# Nanobody variants against ubiquitin-related modifier 1 homolog

A loop aspartate marks this site on ubiquitin-related modifier 1 homolog: it sits midway along a short acidic stretch, beside hydrophobic side chains from the neighboring strands. The binder is a 118-residue nanobody. All structures and binding effects described here are predictions, and none has been measured.

Target: MSIENSEISVTIEFGGGAELLFNKKKRHEVNLPGVNEWTIQKLLFWITDNLLKERQELFIQGDTVRPGILVLINDIDWELLGESDYKIKSGDTILFISTLHGG

Starting binder: QVQLQESGGGLVQAGGSLRLSCTTSGFLSSFLLLSWFRQAPGEEREFVGRILVGDDLPRYADSVKGRFTISRDNAKNTFYLQMNSLKTEDTAVYYCAARDKAYLRTYWGQGTQVTVSS

This is the structural model for those sequences.
Amino acid sequence: MSIENSEISVTIEFGGGAELLFNKKKRHEVNLPGVNEWTIQKLLFWITDNLLKERQELFIQGDTVRPGILVLINDIDWELLGESDYKIKSGDTILFISTLHGG
Amino acid sequence: QVQLQESGGGLVQAGGSLRLSCTTSGFLSSFLLLSWFRQAPGEEREFVGRILVGDDLPRYADSVKGRFTISRDNAKNTFYLQMNSLKTEDTAVYYCAARDKAYLRTYWGQGTQVTVSS
């Protein structure tokens, strides 16, 4: 029996130009520390603190993604899974896709 | 607003094939994400597959991988679910869904019944 769930493994992917905010690295396989429950909201702050290379307002707005960023959790639109409140499980893949926005 | 309509459902024997269509009232290029879901009686809605319009690389649930294929025809504003090697476990109402670019809204079809008999 290993140490209790002190980490969860997550794949974080960026596309549609969002990867430019992360030194053009599209795929990040990370272990999230701690025994606390991880939600997408907590992950967003973790991403800004640990992966983001550009100003955070280009990725996050308040406590959610910037408008125009599509979020897929295991290929499913996060809108269907509770958005920021989704509880991340080990093995999850979370894809952030920036979309072009006119005006 | 945007309307999605599934068609092509029906009764089929195990091992058979069926192609579902989802016709949209707008251009497929106006969407970011096109998806198929299914729901058996008494069960939660289950993800089947999706395609990102700009990427054209579909992804599938493990339970259907290798048997189902998503494709689209922009000229007909229609995307498809080709279902091969059908199993009784595939029996469900199948729904298409599309997320638009303009308002990031998700639109749903009304569903089409697929029944796989042994």
């Amino acid at each position: 029996m290993s140490i209790e769930n002190s980490e969860i493994s997550v794949t974080i992917e960026f596309g549609g130009g969002a990867e430019l905010l992360f030194n053009k690295k599209k795929r990040h396989e990370v272990n999230l520390p701690g025994v606390n429950e991880w939600t997408i909201q907590k992950l967003l702050f973790w991403i800004t603190d640990n992966l983001l290379k550009e100003r955070q307002e280009l990725f996050i707005q308040g406590d959610t993604v910037r408008p125009g960023i599509l979020v897929l959790i295991n290929d499913i639109d996060w809108e269907l899974l509770g958005e920021s409140d989704y509880k991340i499980k080990s093995g999850d893949t979370i894809l952030f896709i920036s979309t072009l926005h006119g005006g | 607003q945007v309307q999605l309509q599934e068609s092509g459902g029906g009764l089929v024997q195990a091992g058979g094939s069926l192609r579902l269509s989802c016709t949209t009232s707008g251009f497929l290029s106006s969407f970011l994400l096109l998806s198929w879901f299914r729901q058996a009686p008494g069960e939660e809605r289950e993800f089947v597959g999706r395609i990102l319009v700009g990427d054209d690389l579909p992804r599938y649930a493990d339970s259907v991988k290798g048997r189902f294929t998503i494709s689209r025809d922009n000229a007909k504003n229609t995307f498809y679910l080709q279902m091969n090697s059908l199993k009784t476990e595939d029996t469900a109402v199948y729904y298409c869904a599309a997320r638009d670019k303009a308002y990031l809204r998700t639109y749903w079809g009304q569903g089409t019944q697929v029944t796989v008999s042994s």

Numbering is sequential along each chain and follows no antibody scheme. Each step is built on and compared with the current lead, the highest-ranked design up to that point.

## CDR3 and the adjoining leucines

Step 1 makes R99S/L104I in CDR3 of the starting binder. R99 lies against target L70 and D77 and forms salt bridges with D77 and E79, while L104 only grazes target G68 and E79. Predicted binding goes down sharply. The variant has no reliable placement on the target. Serine's lack of charge and reach is a likely cause, though the replacements cannot be judged separately.

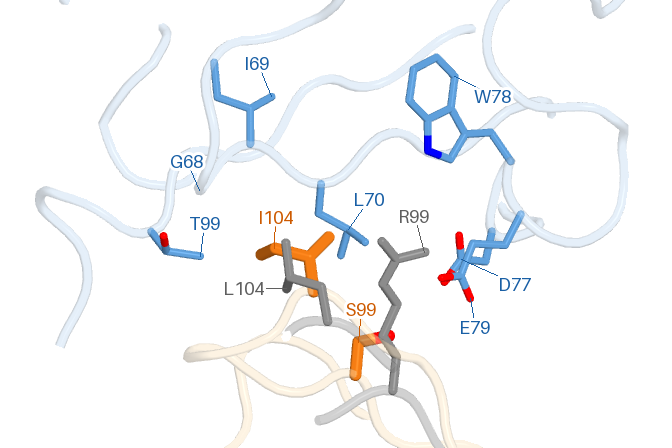
R99S/L104I near target G68, L70, D77 and E79, with old side chains in gray, new ones in orange and target residues in blue. Here and below, any dashes link polar atoms that lie close in one sampled model; the text goes by what most predictions agree on, which may be fewer bonds.

Step 2 pairs replacements in CDR1 and CDR2, L33N/L52W. Binder L33 rests on target L72 and D77, and binder L52 on target L72 and I97. The pair seems to hurt predicted binding badly. No dependable complex emerges. A polar amide and a bulky indole could each disturb the packing around target L72.

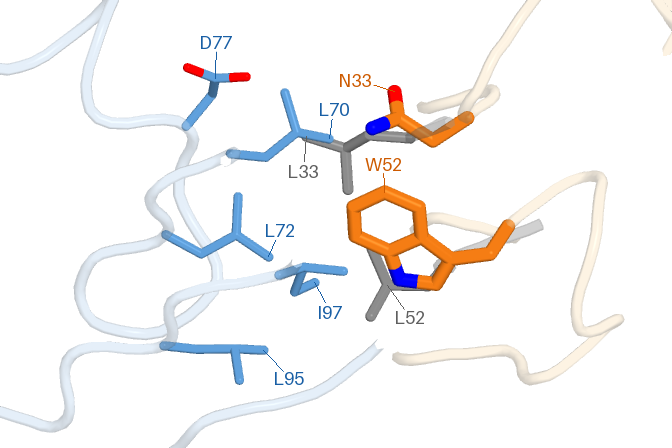
L33N/L52W beside target L70, L72, D77 and I97.

## The acidic stretch

Step 3 is R99Y, replacing the arginine that pairs with target D77 and E79. Introducing it greatly decreases predicted affinity. The binder's position becomes uncertain. Tyrosine is large and can donate a hydrogen bond, which suggests that those properties do not substitute for a positive charge here.

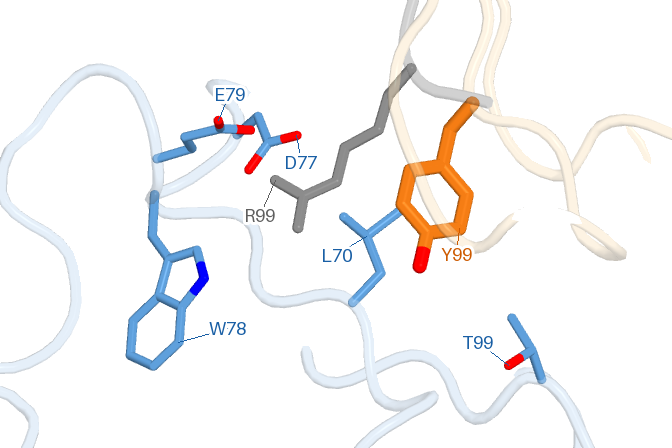
R99Y with target L70, D77, W78 and E79.

Step 4, R50N, changes a CDR2 arginine that lies against target D75 and forms a salt bridge with it. Computationally, this binder compares very unfavorably with the current lead. It finds no convincing orientation on the target. Asparagine is shorter and neutral, so losing the ion pair with D75 is the probable cost.

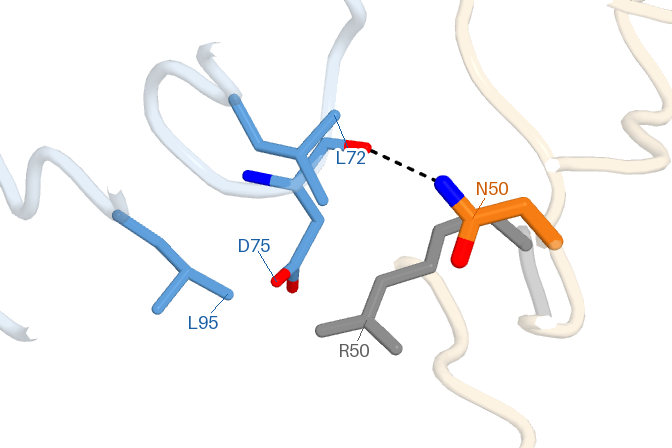
R50N near target L72, D75 and L95.

Step 5 applies R99H to the binder residue touching target L70, D77 and E79. The variant shows much reduced binding in the prediction. Its contacts cannot be assigned with confidence. Histidine is mostly uncharged at neutral pH and has less reach than arginine, making it a plausible mismatch for these carboxylates.

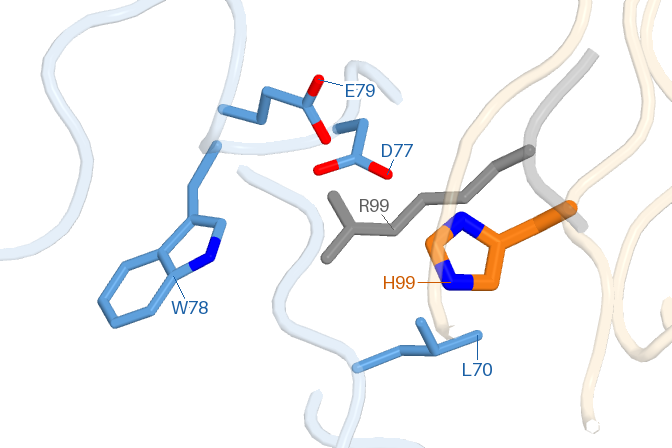
R99H beside target L70, D77, W78 and E79.

## CDR2 and the hydrophobic strands

Step 6 is L52Y, at the binder leucine that covers target L72 and I97. Incorporating it is expected to reduce affinity severely, and the starting binder remains the current lead. No trustworthy bound arrangement results. A rigid ring with a polar tip may fit poorly against these aliphatic side chains.

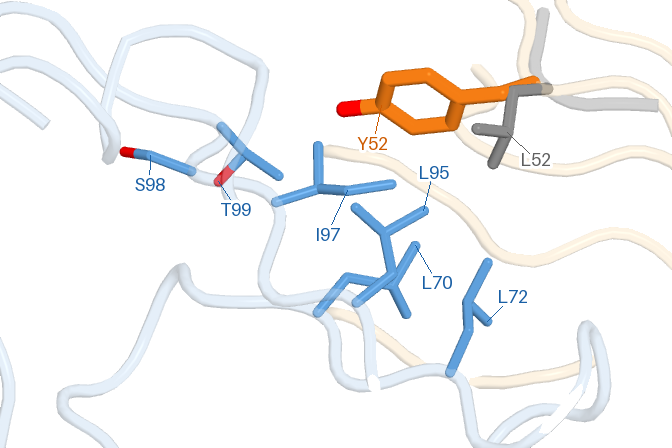
L52Y near target L70, L72, L95 and I97.

Step 7 combines G54I/R99K. G54, in CDR2, has no lasting contact with the target, while R99 touches target L70 and pairs with D77 and E79. Predicted binding goes up substantially, and this variant becomes the current lead.

The new I54 packs against target I97, and K99 keeps the arginine's packing and salt bridges. Isoleucine plausibly extends the hydrophobic contact, while lysine still offers a positive charge on a long, flexible chain. Neither replacement appears alone, so the gain belongs to the pair.

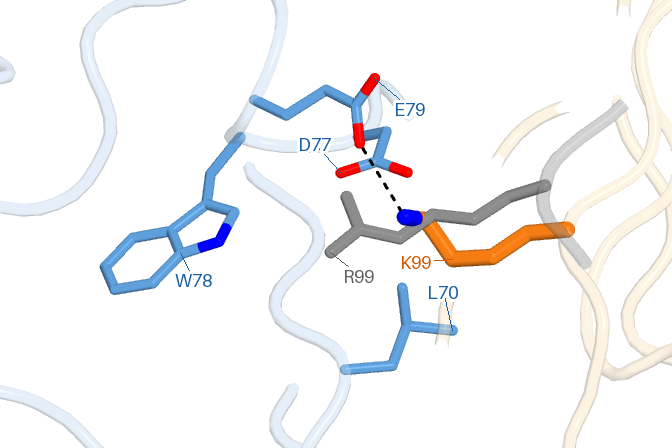
R99K with target L70, D77, W78 and E79.

Step 8 makes L52W in this new background, where binder L52 still sits on target L72 and I97. The replacement seems to do serious harm to predicted binding. The complex is too uncertain to inspect. Together with L52Y, this suggests that the space suits leucine and cannot readily hold a large aromatic ring.

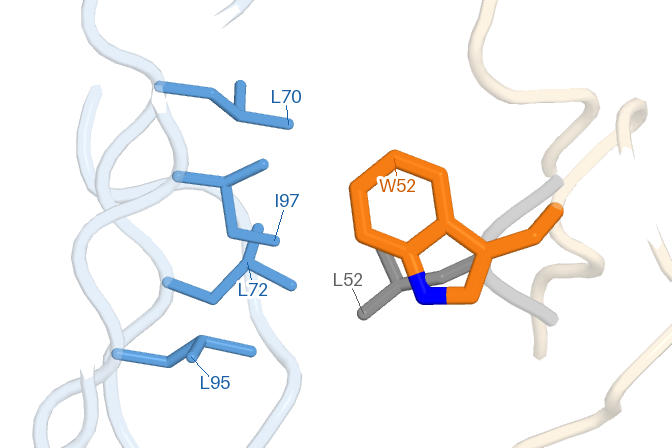
L52W beside target L70, L72, L95 and I97.

## Around target D75 and D77

Step 9 is R50H/R59E. In the current lead, both of these CDR2 arginines lie against target D75 and form salt bridges with it. Introducing the pair steeply decreases modelled affinity. No credible docking remains. The likely trouble is electrostatic, since D75 loses its positive partners and gains a nearby carboxylate, although each replacement's share is unknown.

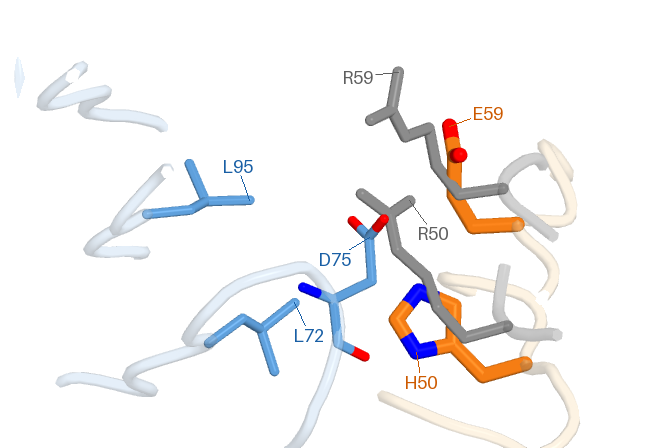
R50H/R59E near target L72, D75 and L95.

Step 10, L33Y, enlarges the CDR1 residue that touches target L72 and D77. Computationally, the binder carrying it fares far worse than the current lead.

Y33 lies against target L70 and D77 and hydrogen bonds to D77, but no longer meets L72. Binder L52 also loses target L72, and binder L104 loses a contact that the current lead makes with target I69. The added hydrogen bond apparently cannot pay for the disrupted packing.

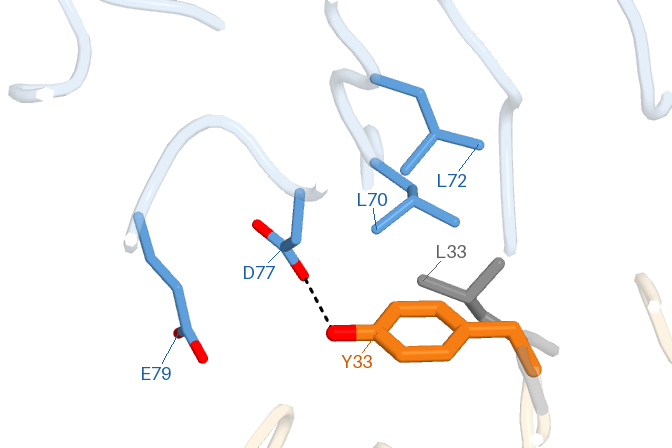
L33Y with target L70, L72, D77 and E79.

Step 11 makes R59N/K101S. R59 pairs with target D75, whereas K101, in CDR3, only brushes target T99. The variant shows reduced predicted binding.

N59 still touches D75, with a hydrogen bond in place of the salt bridge, and S101 stays in marginal contact with T99. Binder L104 loses target I69. Weaker attraction to D75 is a reasonable explanation, but removing the charge of K101 may contribute.

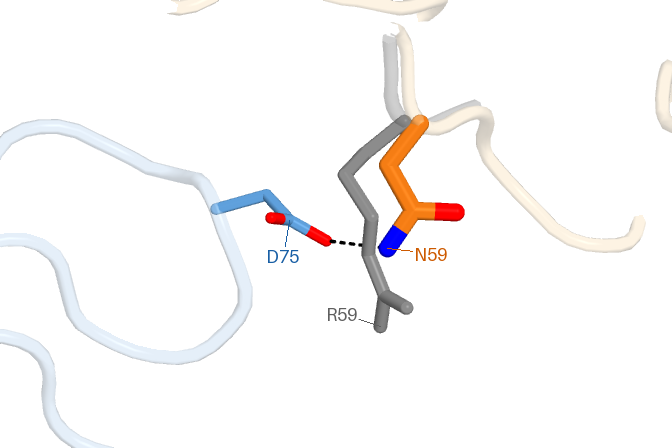
R59N beside target D75.

Step 12 is K99N, at the binder lysine that rests on target L70 and bridges D77 and E79. Incorporating it is predicted to reduce affinity greatly. The binder cannot be placed reliably. As with serine, a short neutral side chain probably cannot engage the acidic pair as lysine does.

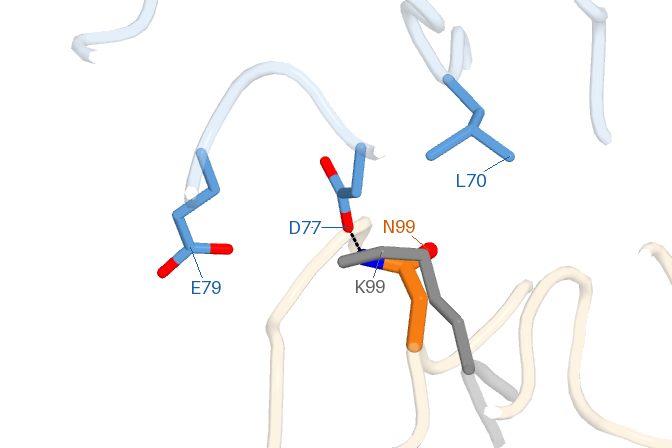
K99N near target L70, D77 and E79.

Step 13, L33I, exchanges the leucine on target L72 and D77 for its isomer. Predicted binding falls a long way. I33 keeps D77 but trades L72 for L70, and binder L104 comes away from target G68 and I69. Size and hydrophobicity hardly change, so shape is the likely issue: isoleucine branches closer to the backbone and fills the space differently.

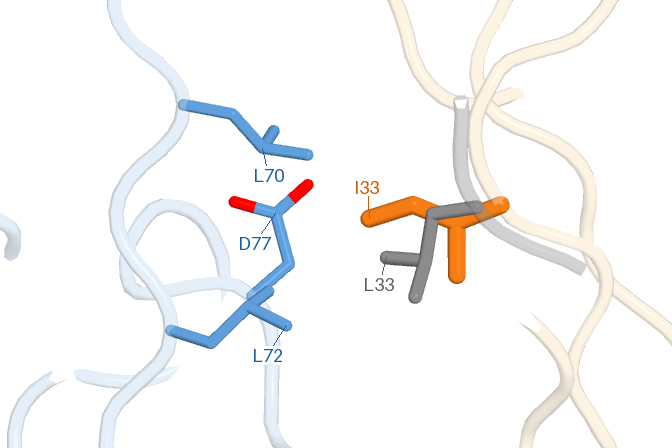
L33I with target L70, L72 and D77.

Step 14 combines I54E/R59H in CDR2. I54 leans on target I97, and R59 has its salt bridge to target D75. The combination seems to hurt computed binding.

E54 leaves I97 and only skims target G16. H59 touches and hydrogen bonds to D75 without an ion pair, and binder L104 again loses target I69. Lost hydrophobic contact and a less positive surface facing an acidic site could both matter.

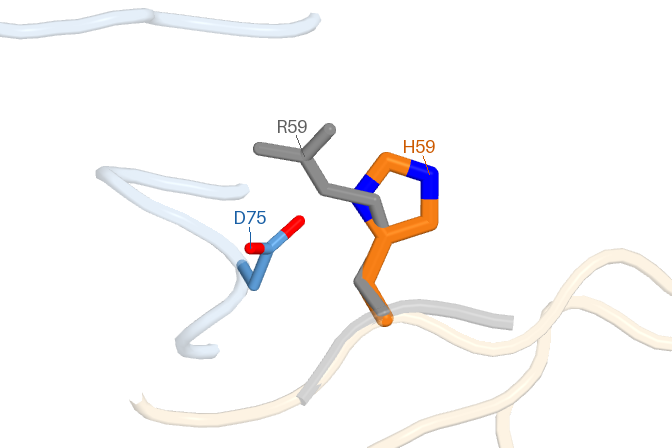
R59H beside target D75.

Step 15 makes R59N/K99Y, replacing a binder partner of target D75 along with the lysine that meets target L70, D77 and E79. Introducing both decreases predicted affinity by a wide margin.

The binder shifts on the target. N59 hydrogen bonds to D75, while Y99 hydrogen bonds to D77 and lies against D77 and L80. Binder K101 picks up target L70, but framework F37 loses target L80, and framework F47 loses target D75 and I76. Neutral hydrogen bonds seem unable to hold the orientation that the salt bridges support.

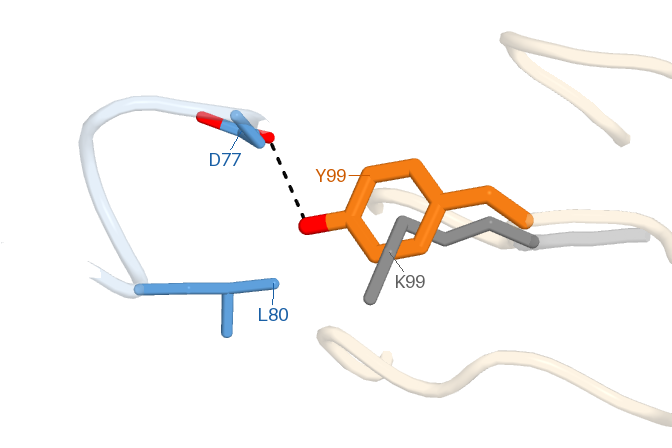
K99Y near target D77 and L80, with the old binder laid onto the new pose.

## The periphery of CDR2 and CDR1

Step 16 is V53T, at a position between binder L52 and I54 that has no persistent contact with the target. Computationally, this binder compares favorably with the current lead and takes its place.

T53 makes no steady contact either, but binder L33 now also reaches target L70. Threonine resembles valine in shape and is more polar, so it may alter how the loop sits or meets solvent. Direct contacts at this position do not explain the gain.

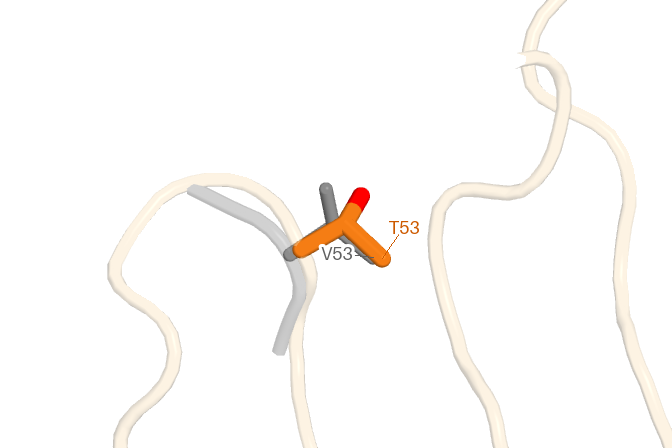
V53T, with no target residue close enough to be drawn.

Step 17 makes S29E/S30L in CDR1, where neither serine consistently touches the target. The variant shows essentially unchanged predicted binding, and the pair is not carried forward. Neither new side chain engages the target, which probably explains the tolerance. Binder K99 loses its packing against target D77 without an evident cost.

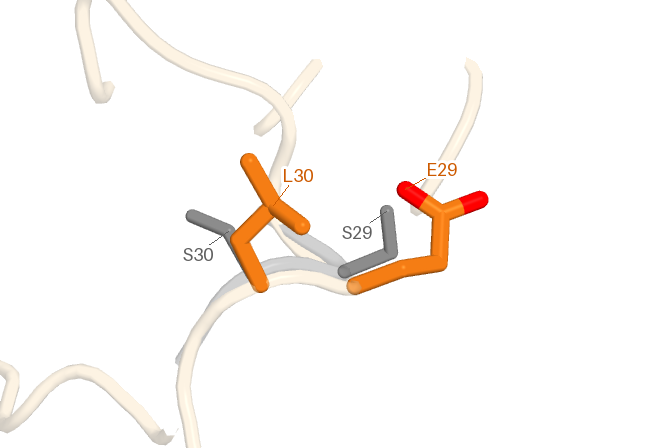
S29E/S30L, with no target residue near enough to appear.

## The whole interface

The best design of the series carries V53T/G54I/R99K. It ranks far above the starting binder in predicted binding, and its interface is modelled with confidence.

Final binder: QVQLQESGGGLVQAGGSLRLSCTTSGFLSSFLLLSWFRQAPGEEREFVGRILTIDDLPRYADSVKGRFTISRDNAKNTFYLQMNSLKTEDTAVYYCAAKDKAYLRTYWGQGTQVTVSS

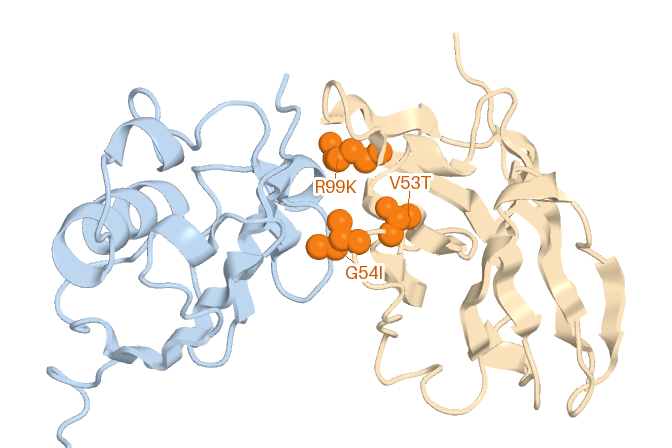
The whole final complex, with the target in pale blue, the binder in pale orange and the side chains of V53T/G54I/R99K as orange spheres.

## What this target wants from a binder

The predictions favor long, positively charged side chains opposite the acidic stretch. Binder position 99 serves target D77 and E79, with lysine in the best design and arginine making the same contacts. Binder R50 and R59 serve target D75. The case for R50 is firmer, because R59 changes only alongside other residues.

Over target L70, L72 and I97, the predictions favor closely fitting aliphatic side chains: leucine at binder positions 33 and 52, and isoleucine at 54, though its support comes only from paired replacements. Threonine is preferred to valine at binder position 53.

The rest of the modelled interface is largely unexplored. Binder L32 meets target L70 and I97, L104 covers target G68 to L70, and T106 hydrogen bonds to target E79. In the framework, F47 rests on target D75 and I76, and F37 and W108 on target L80.

On this computed evidence, the binder changes to avoid are neutral residues at 50 or 99, large aromatic rings at 33 or 52, and even isoleucine at 33. Removing the charge at 59 or adding an acid at 54 is also suspect. The favored designs keep their salt bridges and leucine packing, and no variant that gives up either for a hydrogen bond is predicted to bind as well as the lead it comes from.